The target is a methylated-DNA-[protein]-cysteine S-methyltransferase DNA binding domain-containing protein from Chloroflexota, possibly just one domain of it: MPRTRLHPEFVAAVYTVVRAVPPGRVTTYGRVAALIPPPPSVDVRGYEQVKARWVGYAMADCPEDVPWQRVVNAAGRISPRPDEGPDLQRLLLLEEGVVFDKADRIDLARFGWEPDPGWHAANPGFLAPADGTDGQAVRDGRSR

The starting binder is a nanobody (VHH): EVQLVESGGGLVQAGGSLRLSCVASGIITDLYWMAWYRQPPGNERDWVATIHGSVTVYADSVKGRFTVSRDNAKNTLYLQMNSLEPEDTATYYCWDRARKIWGQGTLVTVSS

Predicted complex (target, then binder):
């Protein structure tokens, strides 16, 4: 089955979240997806299983002003793009002050970003992060 | 519509230099995420270099010999190619990654 275009509402939501990630901080595909409700007409039962992958698709074709380099996987690893310079994401993040450990991972407790309450107030259509999905808020699963 | 036109290709002896230009026309804000690719005769298109903001990255085969730069006032991307080798013979293309647009290509032939 050919891959169809992602729902425009979902893609716009991804870019809204990612544009908010400041220099020197990162988020993950799953953390971005956790903030975004299922688009209209999308099967809700299937959405939860695919939403992080859909964020990855949106990031592959993102606009020029979206800081795509700041989105990493759940292990804190970058995804090399051999056809565009395999070191590009790493060098962009290093320029921003992000540090990689010996296993080539970014410490999400240190560099992870979560939206603050002010962002949520300005963006009421987004979900609150699920427990354990936001690196800034998740220290042991408790909310304050 | 945005269009990219490469120029500056030609025949050069090994050890020589060329500067390629890629001029962008149309409605453009800047050339912040651009790349150069090359297609050697009978081969697939290979990545050469990328510029993203202030960051430049190069394929290992050209590192130290090629330099990418841009002049946003002229809407132009450059590839300075020094110490050319016969293996650098290819059609060179510029790529606007943000807009997903290829140029038409310019042929570089390096003779021994």
């Amino acid at each position: 089955m050919p891959r169809t275009r992602l729902h425009p509402e979902f893609v716009a939501a991804v870019y809204t979240v990612v544009r908010a990630v400041p220099p020197g901080r990162v988020t993950t595909y799953g953390r971005v997806a956790a903030l975004i409700p299922p688009p209209p007409s999308v099967d809700v039962r299937g959405y939860e299983q695919v939403k992080a992958r859909w964020v990855g698709y949106a990031m592959a074709d993102c606009p020029e002003d979206v800081p795509w380099q700041r989105v990493v996987n759940a292990a804190g690893r970058i995804s090399p793009r051999p056809d565009e310079g395999p070191d590009l994401q790493r060098l962009l993040l290093l320029e921003e002050g992000v540090v990689f450990d010996k296993a080539d991972r970014i410490d999400l407790a240190r560099f992870g970003w979560e939206p603050d309450p002010g962002w949520h107030a300005a963006n009421p259509g987004f979900l609150a992060p699920a427990d354990g999905t936001d690196g800034q808020a998740v220290r042991d699963g408790r909310s304050r | 519509e945005v269009q990219l036109v490469e120029s500056g290709g030609g025949l050069v002896q090994a050890g020589g230099s060329l500067r390629l230009s890629c001029v962008a026309s149309g409605i453009i804000t800047d050339l912040y995420w651009m790349a150069w690719y090359r297609q050697p005769p009978g081969n697939e298109r290979d990545w050469v270099a990328t510029i993203h903001g202030s960051v430049t990255v190069y394929a290992d085969s050209v590192k130290g010999r090629f330099t990418v730069s841009r002049d946003n006032a002229k809407n132009t991307l450059y590839l300075q190619m020094n110490s050319l080798e016969p293996e650098d013979t290819a059609t060179y293309y510029c790529w606007d990654r943000a807009r997903k647009i290829w140029g038409q290509g310019t042929l570089v032939t390096v003779s021994s």

The site on the target includes a stretch from Ala60 to Glu64, nearby Trp68, a loop from Arg81 to Pro86, and a helix presenting Asp87, Leu88, Leu91, Leu92 and Glu95. In other words, it is a hydrophobic patch with plenty of acidic residues around it. Numbering is sequential along each chain, not an antibody scheme.

Every structure and binding effect here is a model's prediction, plausible perhaps, but never measured. Each mutant is built on and compared with the reference, meaning the best design up to that point.

Start with Y32N in CDR1, which increases predicted affinity. The binder's Tyr32 only grazes target Glu64, and the smaller Asn does the same, so the local contacts don't explain the gain. Elsewhere, binder Arg97 picks up a salt bridge to target Asp61, which may mean that removing the ring lets the loops settle differently. This mutant becomes the reference.

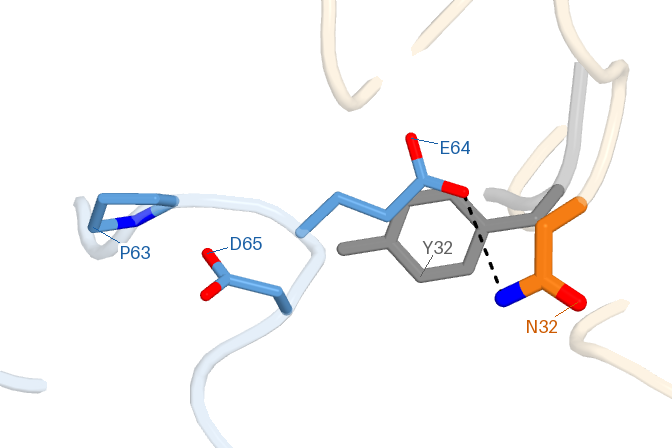
Y32N near target Pro63, Glu64 and Asp65, with the old side chain in gray, the new one in orange and target residues in blue. Throughout, dashed lines are the polar contacts of just the one model drawn; the text goes by what most predictions agree on, which may be fewer bonds.

A98L in CDR3 is strongly disfavored by the calculation. The binder's Ala98 rests against target Glu64, but with Leu there the model cannot place the nanobody reliably. Perhaps the branched side chain fits this spot poorly, though there are no new contacts to check that against. Ala stays.

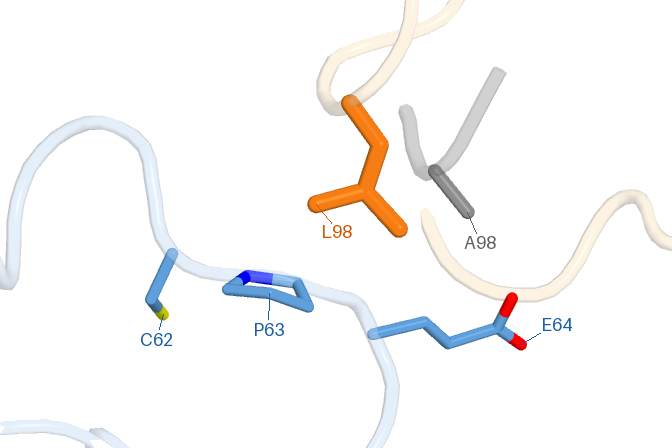
A98L beside target Cys62, Pro63 and Glu64.

S54R in CDR2 is predicted to be neutral. The binder's hydrogen bond from Ser54 to target Glu95 becomes a salt bridge, while its Arg97 loses the bridge to target Asp61. The two changes may cancel, or an exposed ion pair may simply be worth little more than the hydrogen bond. The reference keeps Ser.

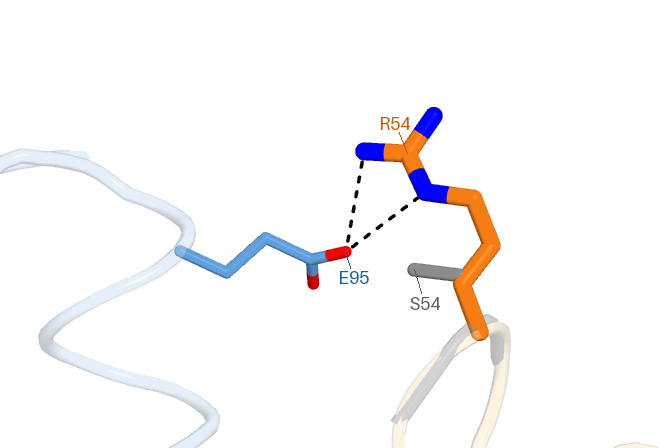
S54R next to target Glu95.

Combining W33R in CDR1 with R97K and A98F in CDR3 decreases predicted affinity. The binder's Trp33 lies against target Trp68 and Leu88; Arg keeps Trp68 and pairs with Glu84 but gives up the leucine. Lys97 bridges target Asp83 and Glu84, losing the arginine's links to Asp61 and the Ala60 backbone. Phe98 adds target Pro63 to the Glu64 contact, and binder His52 now leans on Trp68.

The new charge pairs seem not to repay what is lost, but the swaps can't be judged separately. None is carried forward.

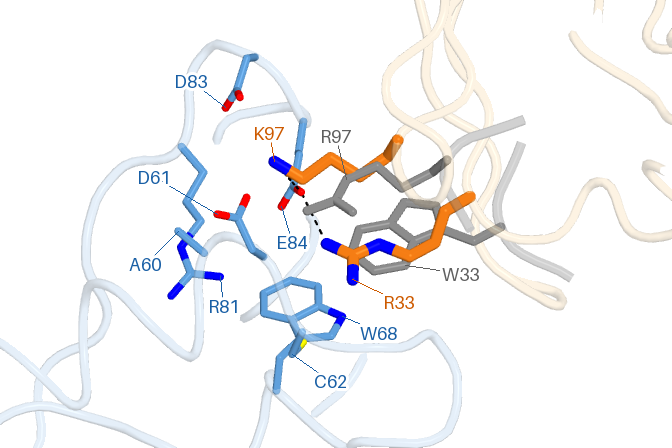
R97K and W33R among target Ala60, Asp61, Trp68, Arg81, Asp83 and Glu84.

With D30N in CDR1, plus W33R and A98F, predicted affinity drops sharply. Binder Asp30 sits close to target Glu64, so a neutral Asn should in principle ease repulsion. However, no dependable pose emerges. Losing the binder's Trp33 ring against target Trp68 and Leu88 is a reasonable suspect, though it isn't tested alone. The reference is unchanged.

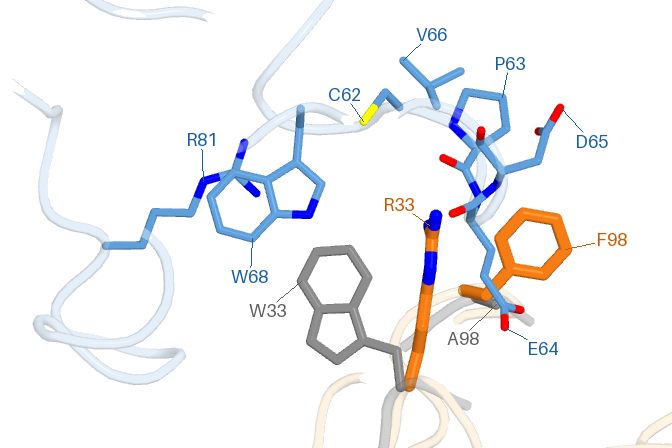
W33R and A98F, laid onto the earlier design's pose, near target Pro63, Glu64, Trp68 and Arg81.

K100S in CDR3 is predicted to be highly deleterious. The binder's Lys100 forms a salt bridge with target Asp61, and Ser has neither the charge nor the reach to replace it. The model no longer settles on a binding arrangement, suggesting that this pair helps locate CDR3. Lys is retained.

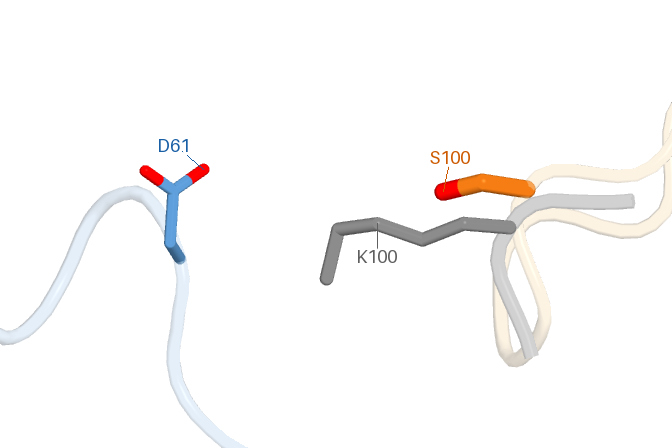
K100S and target Asp61.

D30N, H52Y in CDR2 and A98F together are favored by the calculation. Binder Asn30 just brushes target Glu64, without the like-charge repulsion of Asp. In this reference His52 packs only against target Leu92, whereas Tyr covers Leu88 as well and hydrogen-bonds to Trp68. Phe98 spreads over target Pro63 and Glu64.

Better hydrophobic coverage and less repulsion could both contribute, even though binder Arg97 lets go of target Asp61. No single swap can take the credit, but D30N and A98F are evidently tolerable when Trp33 and Tyr52 accompany them. All three enter the reference.

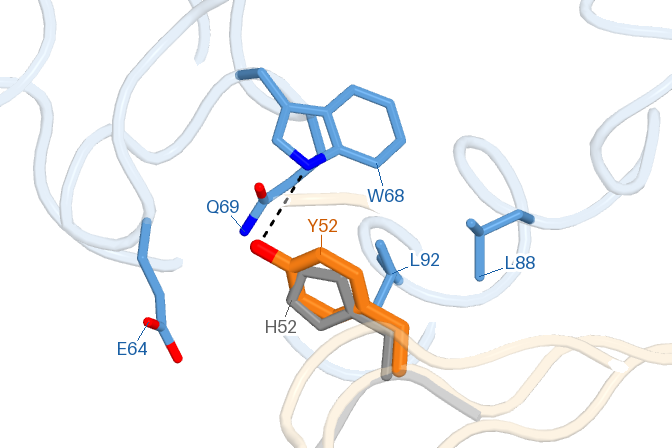
H52Y with target Glu64, Trp68, Gln69, Leu88 and Leu92.

Three CDR2 swaps, T50V, Y52F and T56S, cause a large decrease in predicted affinity. They look conservative, but two remove working hydroxyls: binder Thr50 hydrogen-bonds to the backbone of target Glu84, and Tyr52 to target Trp68. Binder Thr56 has only a glancing contact with target Leu91. The lost hydrogen bonds are a plausible cause, although the pose is too uncertain to confirm it. The set is dropped.

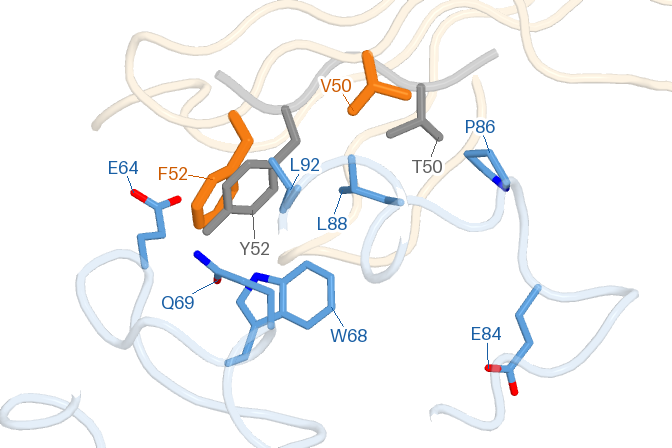
Y52F and T50V near target Trp68, Glu84, Pro86, Leu88 and Leu92.

The calculation heavily disfavors K100E. This replaces the binder's positive partner for target Asp61 with another carboxylate, presumably turning attraction into repulsion, and no credible complex results. As with Ser, the likely problem is the missing positive charge, so Lys100 remains.

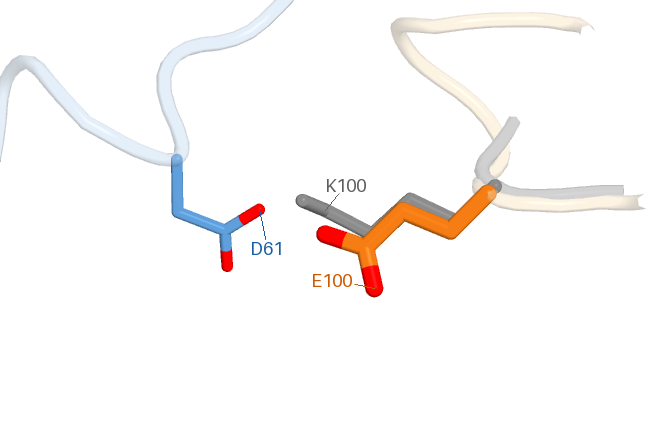
K100E, laid onto the earlier design's pose, beside target Asp61.

N32H, V55R and F98Y, one in each CDR, are predicted to be very deleterious as a group. Binder His32 gains packing and a hydrogen bond with target Glu64. Val55 nestles among target Leu88, Leu91, Leu92 and Glu95, but Arg engages only Glu95, through packing and a salt bridge. Tyr98 keeps target Glu64 and loses Pro63.

The binder also loses the hydrogen bonds from Thr50 and Ser54, along with Trp47's contact with target Asp83. It looks like a poor trade of hydrophobic packing for polar contacts, with the blame unresolved. The reference stands.

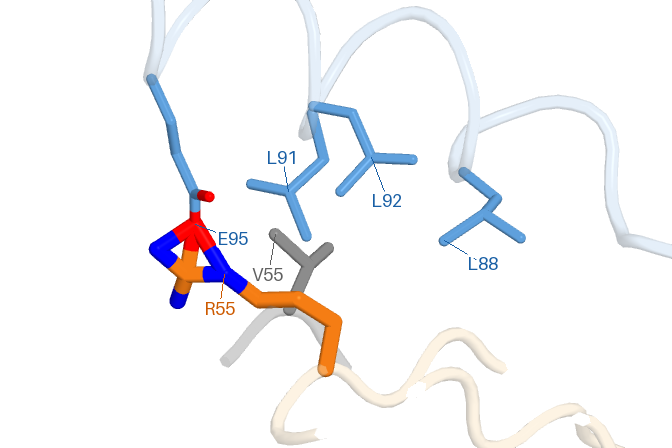
V55R facing target Leu88, Leu91, Leu92 and Glu95.

Predicted affinity is essentially unchanged by V55I. The binder's Ile still covers target Leu88, Leu91 and Leu92, though it drops Glu95, and neighboring binder Val57 comes off Leu88. This patch appears to accept either branched hydrophobe, with no net reward for the extra carbon. Val55 stays.

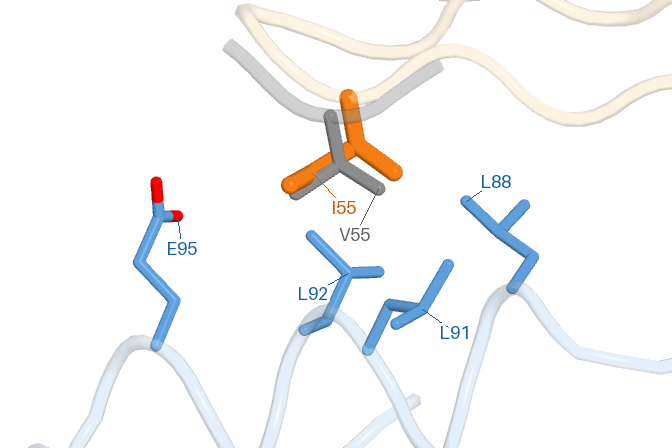
V55I against target Leu88, Leu91, Leu92 and Glu95.

For N30K, W33F and R99Y, predicted affinity falls steeply. Binder Asn30 and CDR3's Arg99 make only marginal contact with target Glu64 in the reference, whereas Trp33 packs against target Trp68 and Leu88. Phe may be too small to span both, but the model offers no trustworthy pose, and the other swaps could matter too. None is kept.

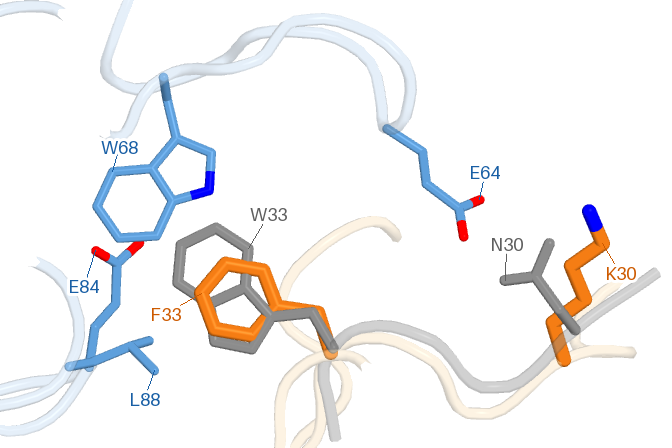
W33F and N30K near target Glu64, Trp68, Glu84 and Leu88.

R97A is predicted to be severely deleterious. The binder's Arg97 hydrogen-bonds to the backbone of target Ala60 and both packs against and pairs with Glu84, tying two parts of the site together. Ala can do none of this, which probably explains why the docking becomes uncertain. Arg is retained.

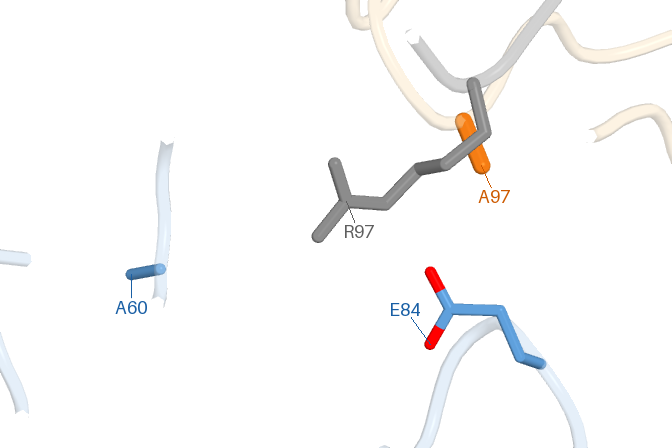
R97A with target Ala60 and Glu84.

V57T in CDR2 is predicted to be beneficial. Binder Val57 touches target Asp87 and Leu88, while the similarly shaped Thr keeps only Leu88. That leucine also gains binder Thr50 and loses Val55, and binder Arg97 recovers its bridge to target Asp61. A more polar side chain may suit the edge of the patch, but Thr makes no new hydrogen bond to the target, so the gain may be indirect. This is the new reference.

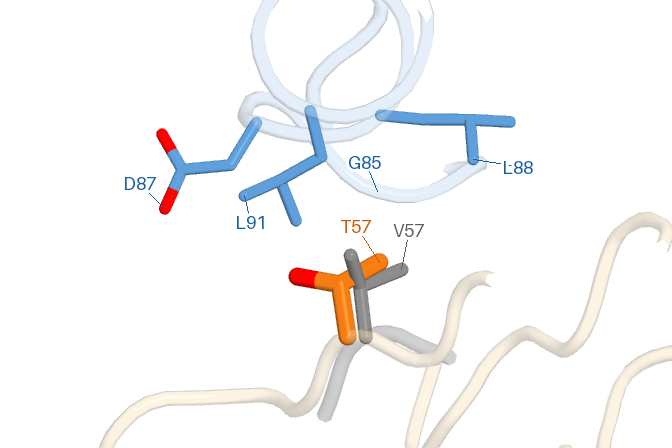
V57T beside target Gly85, Asp87, Leu88 and Leu91.

R97K on its own greatly decreases predicted affinity. The binder's Lys holds on to target Glu84 but loses Asp61 and the Ala60 backbone. Binder Thr50 also loses its hydrogen bond, and both Thr50 and Thr57 leave target Leu88, although Val55 returns to it.

Charge alone seems insufficient. Arginine's broad guanidinium can serve several acceptors at once, apparently enough to outweigh sitting near the target's positive Arg81. Arg97 stays.

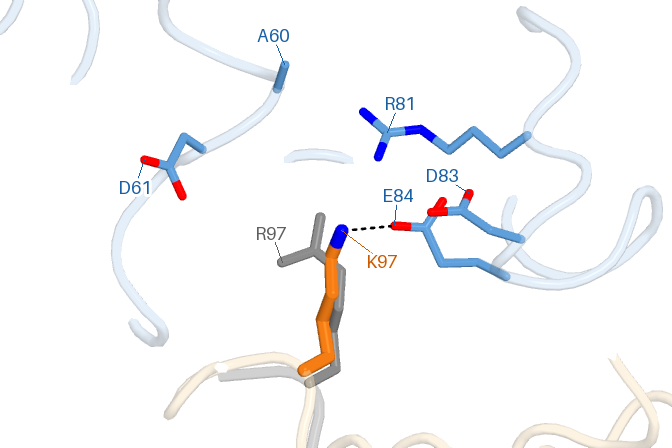
R97K among target Ala60, Asp61, Arg81, Asp83 and Glu84.

The combination of N30S, T50Y and T56V is strongly disfavored by the calculation. Binder Asn30 and Thr56 only skim the target, but Thr50 hydrogen-bonds to its Glu84 backbone and packs against its Leu88. A bulky Tyr is unlikely to reproduce that geometry. This is only a guess, since the mutant has no well-defined pose, and the set is discarded.

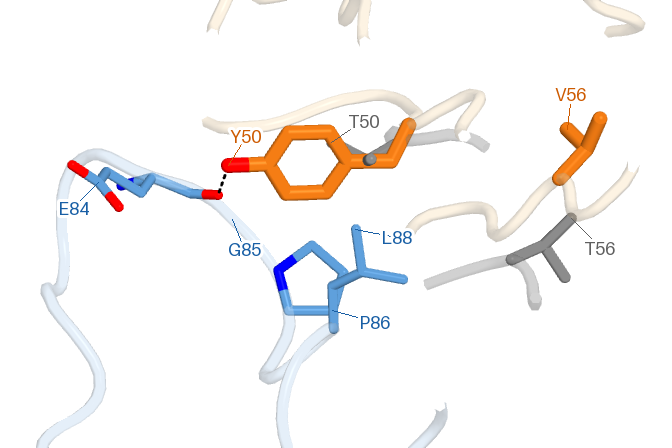
T50Y and T56V near target Glu84, Gly85, Pro86 and Leu88.

F98M brings a large decrease in predicted affinity. Met touches the same target residues as Phe, Pro63 and Glu64, so the local contacts don't account for it. Farther away, binder Thr50 loses target Leu88 and Arg97 loses Asp61, while binder Lys63 gains a salt bridge to target Asp87. A flat, rigid ring may seat the nanobody better than a flexible chain, so Phe is kept.

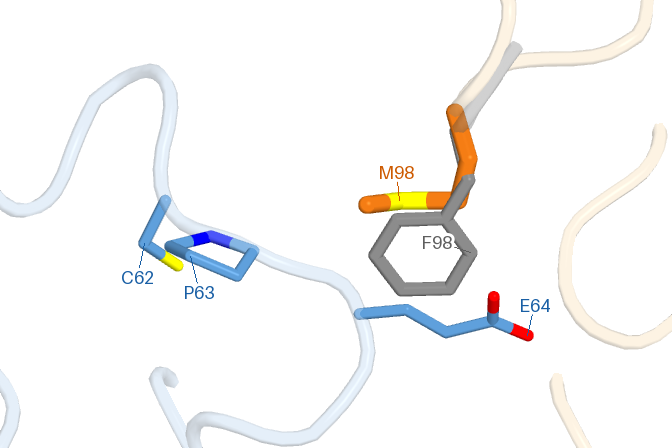
F98M against target Cys62, Pro63 and Glu64.

K100S, now on the current reference, is again predicted to be deleterious, though by a smaller margin than before. The binder's salt bridge to target Asp61 disappears, and Ser finds no consistent partner. The nanobody does keep a pose this time, perhaps because the rest of the interface now supports it better. Lys100 remains.

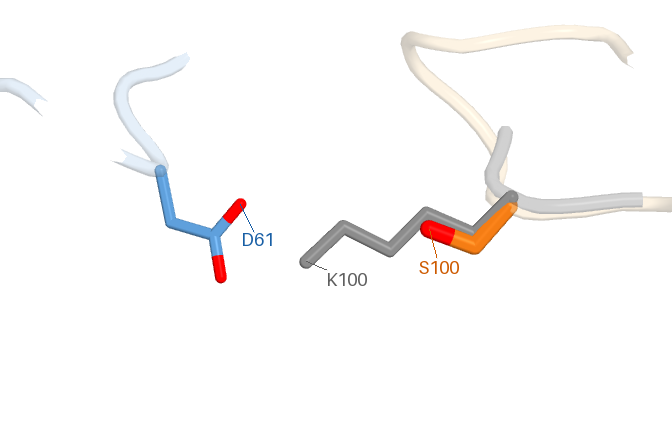
K100S near target Asp61.

The best design overall carries D30N, Y32N, H52Y, V57T and A98F. The calculation favors it by a wide margin over the start, with moderate confidence in the interface: EVQLVESGGGLVQAGGSLRLSCVASGIITNLNWMAWYRQPPGNERDWVATIYGSVTTYADSVKGRFTVSRDNAKNTLYLQMNSLEPEDTATYYCWDRFRKIWGQGTLVTVSS

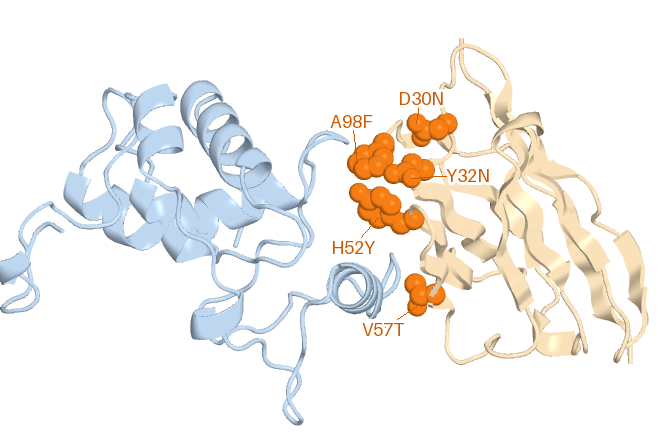
The whole final complex, with the target in pale blue, the binder in pale orange and side chains that differ from the start as orange spheres.

So what does this target want? The predictions favor positive side chains in CDR3: Arg97 to link target Ala60, Asp61 and Glu84, and Lys100 to pair with Asp61. Single swaps support both, as they support Phe over Met at binder position 98, against target Pro63 and Glu64.

On the hydrophobic patch, the favored binder has Trp33 and Tyr52 over target Trp68 and Leu88, and Val or Ile at 55 against the helix leucines. Its framework Tyr37 and Trp47, never varied, engage the target's Asp83 to Pro86 loop, while Thr50 hydrogen-bonds to that loop's backbone. The evidence for Trp33, Thr50 and Tyr52 comes from contacts and combined swaps, so it is less direct. Around the rim, modest polar side chains do well in the calculation: Asn32, Thr57, Ser54 and, tested only in combination, Asn30.

The predictions argue against replacing Arg97, even with Lys, removing or reversing the charge at 100, and using Leu or Met at 98. They also discourage adding arginines just because the site is acidic: one at binder position 54 brings no predicted gain, and those at 33 and 55, which give up leucine packing, appear only in disfavored mutants.